The target was mannosyl-3-phosphoglycerate phosphatase from Alphaproteobacteria.

Target sequence: MIAVFTDLDGTLLDHHTYRFDAALPAIGLLRERSIPLILASSKTEAEMRPIANALGLDTPMIVENGAGIARFGDDSVNDAPVYARIRQALGSLPASLSDRFSGFGEWSVEEVSRQTGLPHENARLARQRRFSEPGLWLGSEEERHEFIALMEQEGFTAIQGGRFFTIMPHGSKADAMMRVAGAFAKARGEPVFTIALGDAPNDLAMLKAADRGIIIANPHHNPLPVTERERNGAILRSTLAGPAGWNEVMLVCLACIDAGTL

Starting binder, an 87-residue minibinder: MSKERKIIKKEIKKLYKEFDKIIKKEEKKGEIPKNLIELFKKAGKYYLKESKKLDKSYDQLEQKFKNLKLLYDALESKVESLEKKKQ

In silico complex, binder last:
Amino acid sequence: MIAVFTDLDGTLLDHHTYRFDAALPAIGLLRERSIPLILASSKTEAEMRPIANALGLDTPMIVENGAGIARFGDDSVNDAPVYARIRQALGSLPASLSDRFSGFGEWSVEEVSRQTGLPHENARLARQRRFSEPGLWLGSEEERHEFIALMEQEGFTAIQGGRFFTIMPHGSKADAMMRVAGAFAKARGEPVFTIALGDAPNDLAMLKAADRGIIIANPHHNPLPVTERERNGAILRSTLAGPAGWNEVMLVCLACIDAGTL
Amino acid sequence: MSKERKIIKKEIKKLYKEFDKIIKKEEKKGEIPKNLIELFKKAGKYYLKESKKLDKSYDQLEQKFKNLKLLYDALESKVESLEKKKQ
């Protein structure tokens, strides 16, 4: 079977308007063929659910940059609230270290809006964390290294992104994709051919790990570098941006599949 | 990138580099009127900028061809498969 994994902003969604209408022809073909479409994003489940609903998707969602998977073993005994465990780990630190981290759990919706630049309603949804805790590091570099080491003892990593220092489980969008594909393979009793779409450097690992990667053009940053996987045809590249590029190259990819060139 | 395109791109870069070198040398001598020196600088920058825009458009054309070629090859493969089934 085939499974399709896609980033949202700048990939399936127009960077400016957040619409996906231009991708509907290819999405329609995926639906006709019963090919699951799995959203994979830095967004929370709360942020992604309206998008999934608008697309008519009931598939798992890779949320919070791969920190977790929503609609995936939701009634599992081992699916204890990861966010609550992060908050507990923070509370177990010496006050001298825990006081140096200030995250979404400390912030009102208004403060999340101010820190992220999101409108109030979007910030409210972004604050509904399940699997990760973004925040600010306010301490020394030496304290930060000690903080990271203690979080790792609790089973979490802490990574500085562009704006936020985020506590999360070990894992990535690529790892989450492989977990979802593995579950489909087990449930169907057959191998899964993975297709992944993205537009940004944080998608490269997922694109390289998929059986077929698709780079969506993004005029707002430098093009992603040409890799060996692109040179050998395992990664394709769109000429159009956003959902138009998504549609463009997904149609090419589906034609190649139908021709038996997979 | 085609061989001819690589040659033209290389020659434009080479010509502008030499052009800029001459302008800098003659500006220090002060024998050419300043308004004419500025005209040469502005015109040279314009053509270099336009050359870069065209090169970027050419990159897009090459990618469109690559994607069309993939589609054509897939169709050709499908036709071959269907012809074999008739035998």
């Amino acid at each position: 079977m085939i499974a399709v994994f896609t980033d949202l902003d700048g990939t399936l969604l127009d960077h400016h308007t957040y619409r996906f209408d231009a991708a509907l022809p290819a999405i329609g073909l995926l639906r006709e063929r019963s090919i699951p479409l799995i959203l994979a994003s830095s967004k929370t489940e709360a942020e992604m659910r309206p998008i999934a609903n608008a697309l008519g998707l009931d598939t798992p969602m890779i949320v919070e940059n791969g920190a977790g998977i929503a609609r995936f073993g939701d009634d599992s005994v081992n699916d204890a609230p990861v966010y609550a465990r992060i908050r507990q780990a923070l509370g177990s630190l010496p006050a001298s270290l825990s006081d140096r981290f200030s995250g979404f759990g400390e912030w009102s919706v208004e403060e999340v809006s101010r820190q992220t630049g999101l409108p109030h309603e979007n910030a409210r949804l972004a604050r509904q964390r399940r699997f990760s805790e973004p925040g600010l590091w306010l301490g020394s570099e030496e304290e930060r290294h000690e903080f990271i080491a203690l979080m790792e003892q609790e089973g979490f990593t802490a990574i500085q992104g562009g704006r936020f220092f985020t506590i999360m489980p070990h894992g990535s969008k690529a790892d989450a994709m492989m977990r979802v594909a593995g579950a489909f393979a087990k449930a169907r009793g057959e191998p899964v051919f993975t297709i992944a779409l993205g537009d940004a450097p944080n998608d490269l690992a997922m694109l390289k790990a998929a059986d077929r990667g698709i780079i969506i053009a993004n005029p707002h940053h430098n093009p992603l570098p040409v890799t060996e996987r692109e040179r050998n045809g395992a990664i394709l590249r769109s000429t159009l941006a956003g959902p138009a590029g998504w549609n463009e190259v997904m149609l090419v990819c589906l034609a190649c599949i139908d021709a038996g060139t997979l | 990138m085609s061989k001819e395109r690589k040659i033209i791109k290389k020659e434009i870069k080479k010509l502008y580099k030499e052009f800029d070198k001459i302008i800098k040398k003659e500006e220090k001598k002060g024998e050419i009127p300043k308004n004419l020196i500025e005209l040469f600088k502005k015109a040279g920058k314009y053509y270099l900028k336009e050359s870069k825009k065209l090169d970027k458009s050419y990159d897009q054309l090459e990618q469109k061809f690559k994607n069309l070629k993939l589609l054509y090859d897939a169709l050709e493969s499908k036709v071959e498969s269907l012809e074999k089934k008739k035998q």

All structures and effects on binding described here came from computation rather than measurement.

Design 1 put K66→R/L71→F into the binder's third helix, and the predicted verdict was detrimental. The substitutions kept the positive charge at 66 and exchanged a branched hydrophobic side chain for an aromatic ring at 71. Neither this design nor the starting binder had a reliable placement on the target, so no contact could explain the difference. The starting binder remained the baseline, the best design so far.

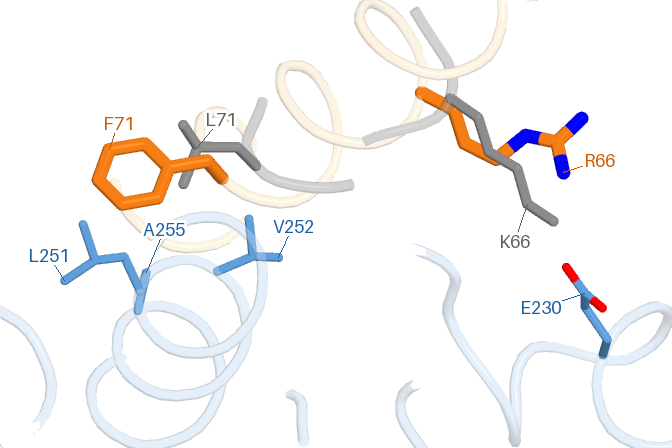
K66→R/L71→F near target L251, V252 and A255, with old side chains in gray, new ones in orange and target residues in blue. In every panel, a dashed line is a polar contact in that particular model; the discussion ignores those that don't recur across predictions.

In silico, design 2, L70→V/A74→P/S77→R, left affinity for the target about the same. Proline usually disturbs a helix, but with the binding mode uncertain both before and after, the result said little about what helix 3 could tolerate. The baseline was kept.

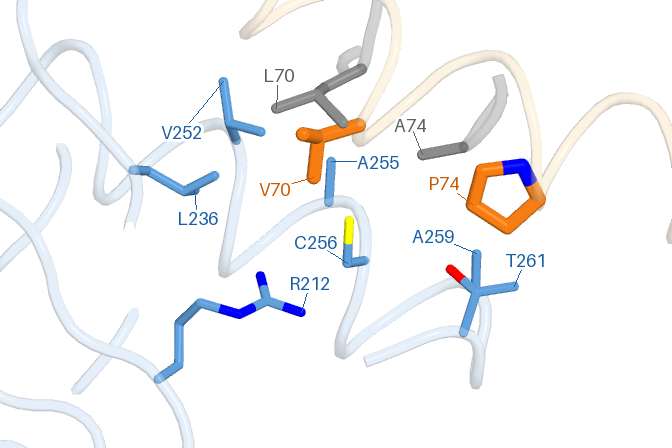
L70→V and A74→P with target L236, V252, A255 and C256.

According to the prediction, design 3, A74→G/K78→R/K85→A, bound worse than the baseline. It trimmed two side chains in helix 3 and swapped one basic residue for another. Again there were no dependable contacts to interpret, and the substitutions were dropped.

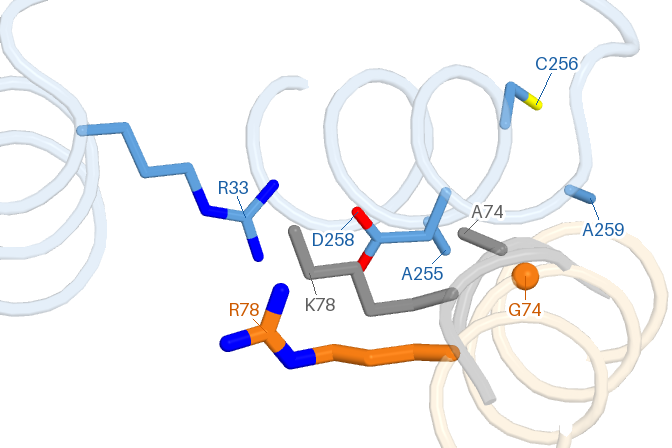
A74→G and K78→R near target A255, C256, D258 and A259, with the old binder overlaid on the new pose.

For design 4, Q63→S/K66→R/A74→G, the direction of predicted binding was downward. Serine shortened the polar side chain at 63, and the other two substitutions had each appeared in an earlier setback. None had been tested alone, and the placement was still unresolved, so the cause stayed open.

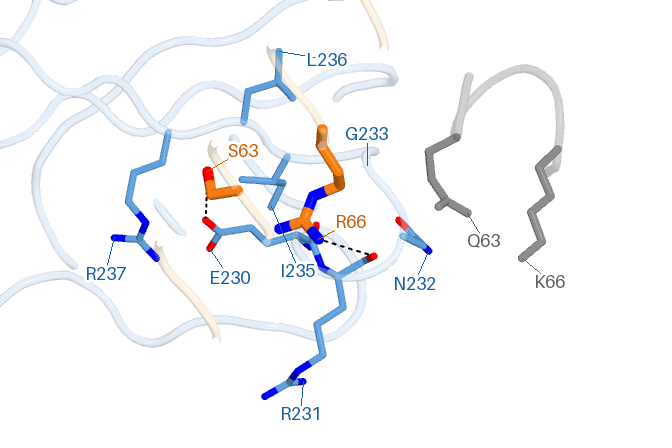
Q63→S and K66→R near target E230, L236 and R237, with the old binder overlaid on the new pose.

Design 5 introduced K66→W/N67→Y/K78→Y, and the computed verdict was detrimental. Aromatic rings can bury a large surface when they meet a matching hollow, but these did not settle the binder on any site. The starting sequence stayed as the baseline.

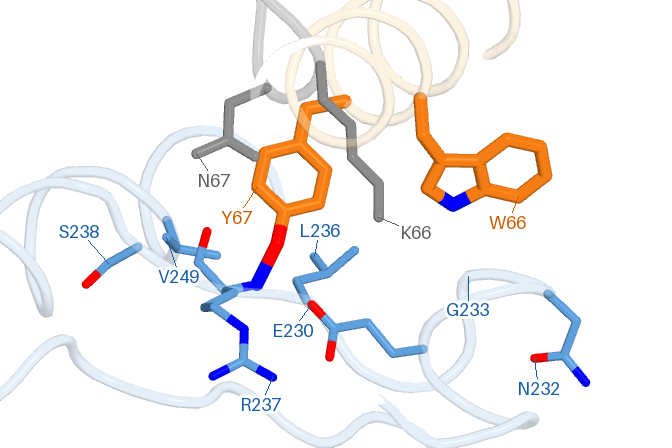
K66→W and N67→Y with target E230, L236, R237 and V249.

In silico, design 6, E50→L/E80→D/S81→R, raised affinity for the target, and a credible complex appeared. Binder R81, in helix 3, packed against target A259 and hydrogen-bonded to the backbone of D258 and A259, at the end of a target helix. Backbone carbonyls are often exposed at such a helix end, and arginine's long, positive side chain suits them well.

Neither L50 in helix 2 nor D80 in helix 3 touched the target consistently. R81 therefore offered the most visible explanation, although its contribution was not isolated. All three substitutions entered the baseline.

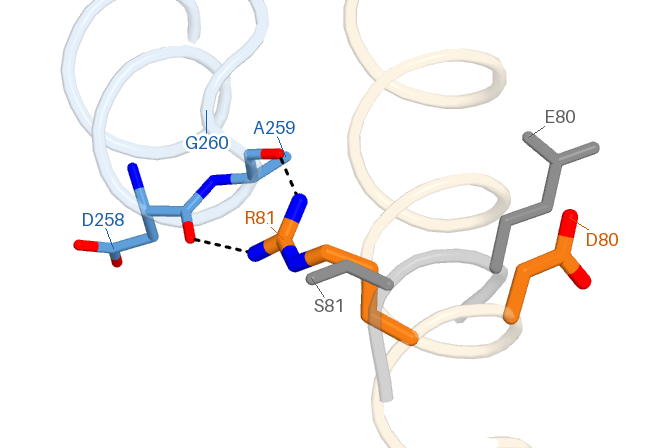
E80→D and S81→R with target D258, A259 and G260.

According to the prediction, design 7, A74→Q/K78→F, bound worse than the new baseline. Binder A74 had rested against C256 in the target helix, whereas K78 had no lasting contact. The variant could no longer be placed reliably. Glutamine may have been too large for the space beside C256, though an effect of the phenylalanine could not be excluded.

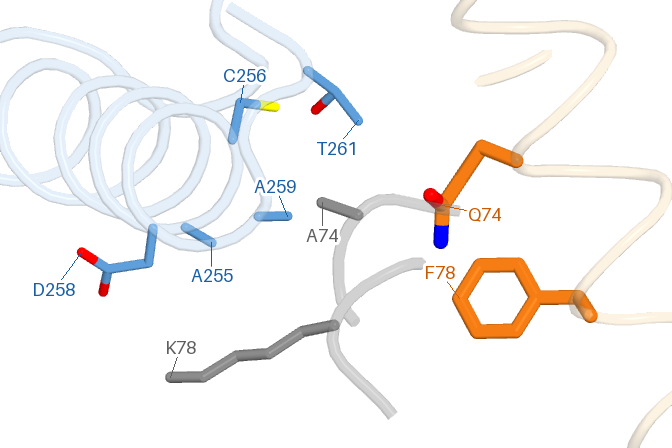
A74→Q and K78→F near target A255, C256 and A259, with the variant overlaid on the earlier design's pose.

For design 8, D59→E/A74→G/S77→K, predicted binding moved sharply downward. In the baseline, binder D59 had made no steady contact, A74 had packed on target C256, and S77 had only grazed A259 and T261. Glycine removed the methyl group at 74 and lysine added length and charge at 77, but the complex became too uncertain to show which change mattered. The baseline stood.

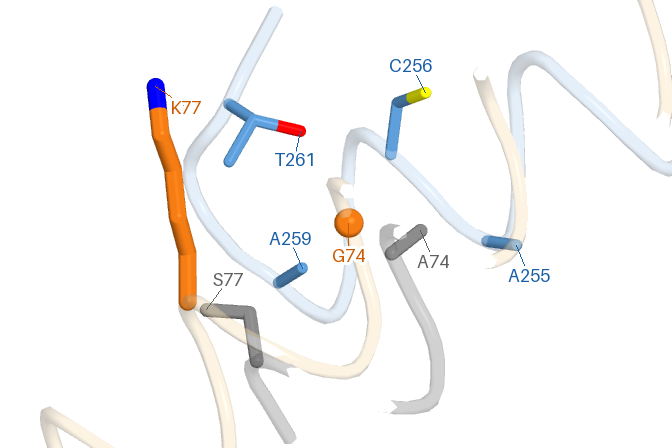
A74→G and S77→K with target A255, C256, A259 and T261.

Design 9 carried L71→M/K78→E, and the modelled verdict was detrimental. Binder L71 had lightly touched V252 and A255, on a hydrophobic face of the target helix, while K78 had no persistent partner. Methionine added flexibility and glutamate reversed a charge. Either might have unsettled the binding mode, which was no longer well defined, and neither was kept.

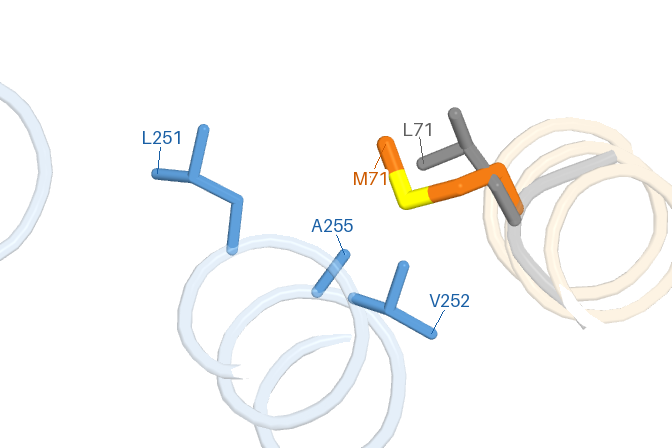
L71→M with target L251, V252 and A255.

In silico, design 10, N35→K/R81→M, lowered affinity for the target and left the binder without a clear position. Binder N35, in helix 2, had not engaged the target, but R81 had been bonded to the backbone of D258 and A259. Methionine is also long, yet its side chain cannot donate hydrogen bonds. This supported the inference that arginine's polar tip mattered, although the substitution at 35 came with it. R81 was retained.

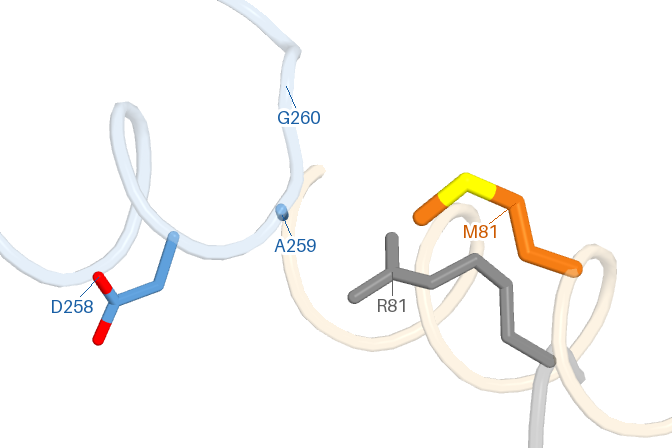
R81→M with target D258, A259 and G260.

According to the prediction, design 11, K66→M/N67→P, bound worse than the baseline, with no trustworthy pose. Binder K66 had lacked a steady contact, but N67 had hydrogen-bonded both to the backbone of R237, in a target strand, and to E248, in the target helix. An amide can donate and accept hydrogen bonds, which suits it to such a bridge. Proline offered no equivalent and could also kink helix 3, making it the likelier cause.

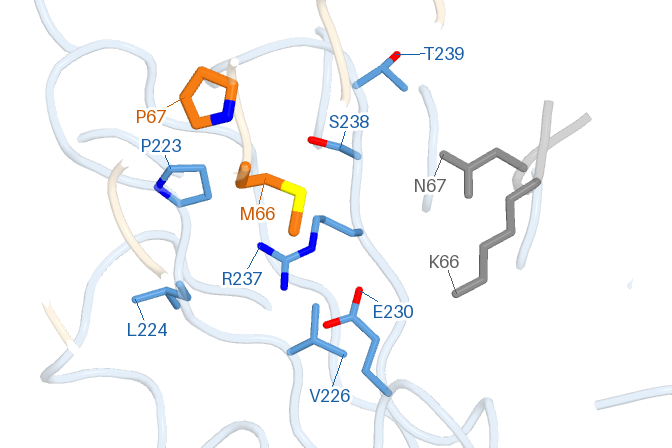
K66→M and N67→P near target R237, S238 and T239, with the variant overlaid on the earlier design's pose.

For design 12, A43→V/S77→K, the direction of predicted binding was upward. Where binder S77 had only brushed target A259 and T261, K77 packed against both and hydrogen-bonded to the backbone of G260, in the loop after the target helix. Lysine apparently supplied the reach that serine lacked, with a hydrocarbon stem for packing and an amine for the backbone.

Position 43, in helix 2, had no steady contact as either alanine or valine, though an indirect effect was possible. Since S77→K had also been part of the poorly performing design 8, any benefit seemed to depend on the accompanying residues. Both substitutions joined the baseline.

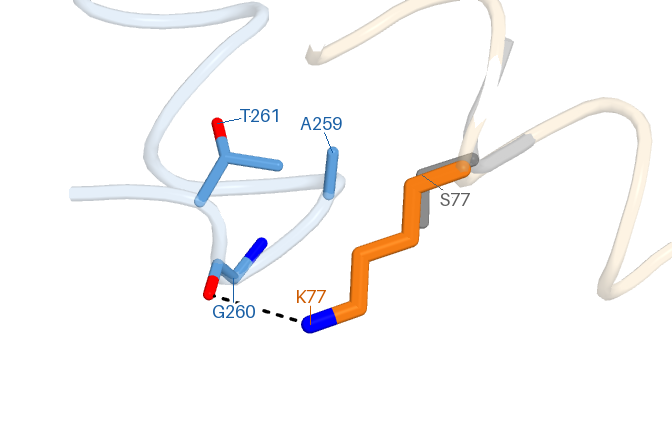
S77→K with target A259, G260 and T261.

Design 13 made Q63→Y/N67→S/K77→Y, and the predicted verdict was strongly detrimental. Binder Q63 had hydrogen-bonded to the backbone of target R237 and packed on R237 and T239. N67 had bridged R237 and E248, and K77 had held the loop at G260. Tyrosine and serine can form hydrogen bonds too, but their hydroxyls sit at different distances from the helix. The complex lost its definition, plausibly because polar contacts at both ends of the interface were disturbed together. The baseline was unchanged.

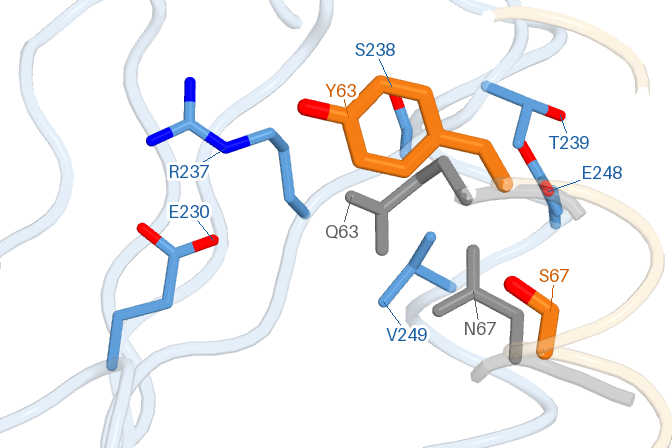
Q63→Y and N67→S near target R237, T239 and E248, with the variant overlaid on the earlier design's pose.

In silico, design 14, K64→G/A74→G/E83→D, greatly raised affinity for the target, and the binder shifted its pose. Binder K64 had packed on target T239, which G64 only skimmed. A74 had packed on A255 and C256, whereas G74 made a hydrogen bond to T261 through its own backbone. Position 83 stayed without a regular contact.

Helix 2 gained packing, with binder L36 against target D258 and A259, and L39 against A255. In exchange, binder L70 left V252, K77 left A259, and R81 lost its bond to the backbone of D258. Removing side chains from helix 3 may have let the binder settle at an angle that engaged helix 2 more fully. However, A74→G had been present in designs 3, 4 and 8, all predicted to bind worse, so the gain could be credited only to this combination in this background. It became the baseline.

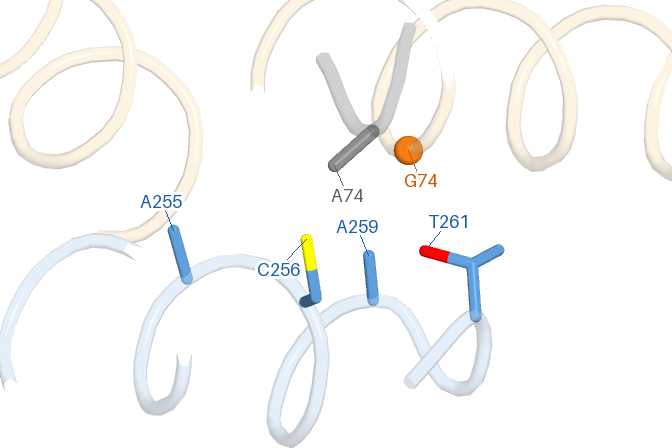
A74→G with target A255, C256, A259 and T261.

According to the prediction, design 15, Y47→F/L70→P/L71→M, bound far worse than that baseline, and its placement became unreliable. Binder Y47, in helix 2, had hydrogen-bonded to target E248 while packing on E248 and V252. L70 had packed on L236, and L71 on V252. Phenylalanine removed the bonding hydroxyl, and the other substitutions altered both leucines. Proline at 70 also risked distorting helix 3, so several explanations fitted. None of the three was kept.

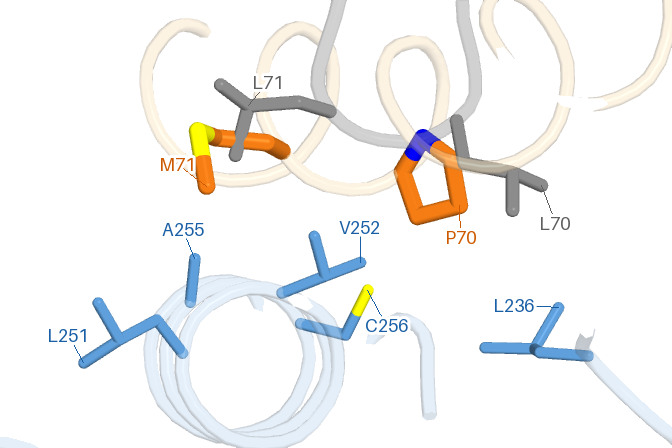
L70→P and L71→M with target L236, L251, V252 and A255.

For design 16, F40→K/Y47→M, predicted binding went steeply downward. Binder F40 had covered target A255 and A259, whose small side chains leave a flat, nonpolar surface suited to a ring. Lysine brought a charge to that position, while methionine at 47 gave up both the ring and the hydroxyl that had met E248. No dependable complex remained, probably because helix 2 had lost its aromatic contacts, and the baseline held.

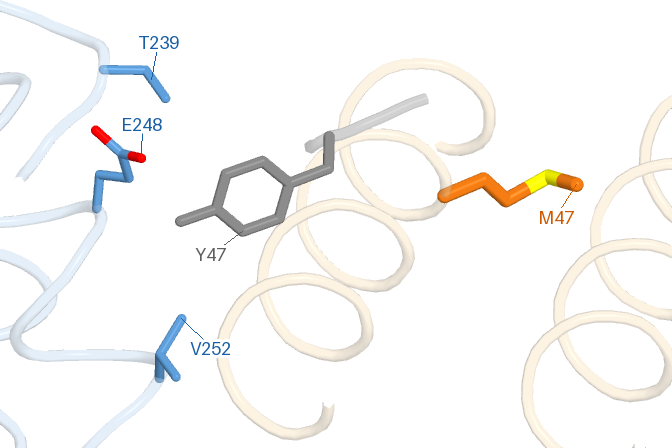
Y47→M near target T239, E248 and V252, with the variant overlaid on the earlier design's pose.

Design 17 combined L39→F/K42→R/Y47→F, and the computed verdict was strongly detrimental. Binder L39 had packed on target A255, and K42 had made only glancing contact with P25. The variant had no well-defined pose. The larger ring at 39 may have crowded the target helix, and F47 could not hydrogen-bond to E248. Every design that replaced Y47 had fallen sharply, which suggested that its hydroxyl mattered, though it was never changed alone.

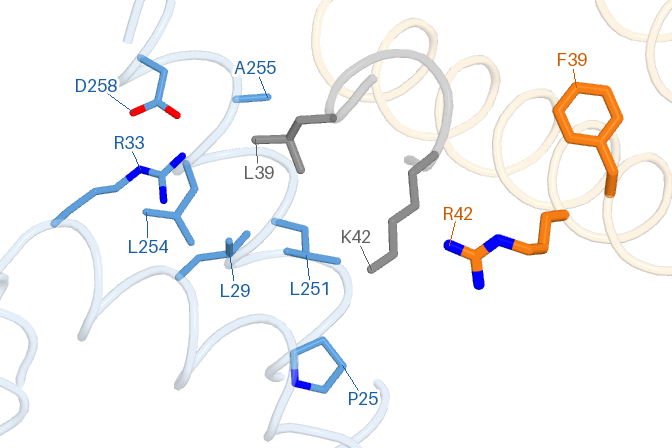
L39→F and K42→R near target P25, L251 and A255, with the variant overlaid on the earlier design's pose.

The best overall was design 14, which differed from the start by A43→V/E50→L/K64→G/A74→G/S77→K/E80→D/S81→R/E83→D. It was predicted to bind far better than the starting binder, through a confidently modelled interface.

Final sequence: MSKERKIIKKEIKKLYKEFDKIIKKEEKKGEIPKNLIELFKKVGKYYLKLSKKLDKSYDQLEQGFKNLKLLYDGLEKKVDRLDKKKQ

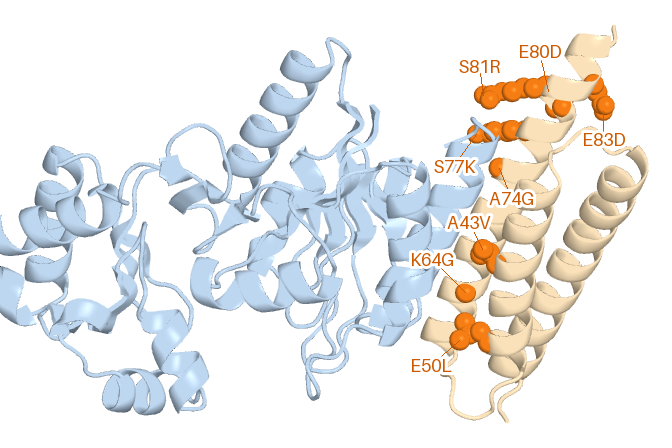
The whole final complex, with the target in pale blue, the binder in pale orange and side chains that differ from the start as orange spheres.

For this target, the predictions favored two binder helices laid against the target helix running from E248 to A259 and its neighboring strand and loops. The middle of the interface called for hydrophobic side chains. From helix 2, L36, L39 and F40 together covered target A255, D258 and A259, V43 met L251, Y46 packed on L240 and E248, and L50 lay on T239 and L240. From helix 3, L70 met L236 and L71 met V252.

At one end, the models favored polar groups of the proper reach: binder Y47 and N67 hydrogen-bonded to target E248, and the amides of Q63 and N67 to the backbone of R237. At the other, they favored long basic side chains, with binder K77 on target T261, K78 on A259 and R81 bonded to the backbone of G260. Position 74 appeared to need a small residue, and glycine there was favored only in the final combination, which included G64 and K77.

The predictions argued against replacing Y47, Q63, N67 or R81, placing charge at 40, adding bulk at 39 or 74, and putting proline at 67 or 70. Because every substitution was tested alongside others, these preferences remained inferences about individual positions.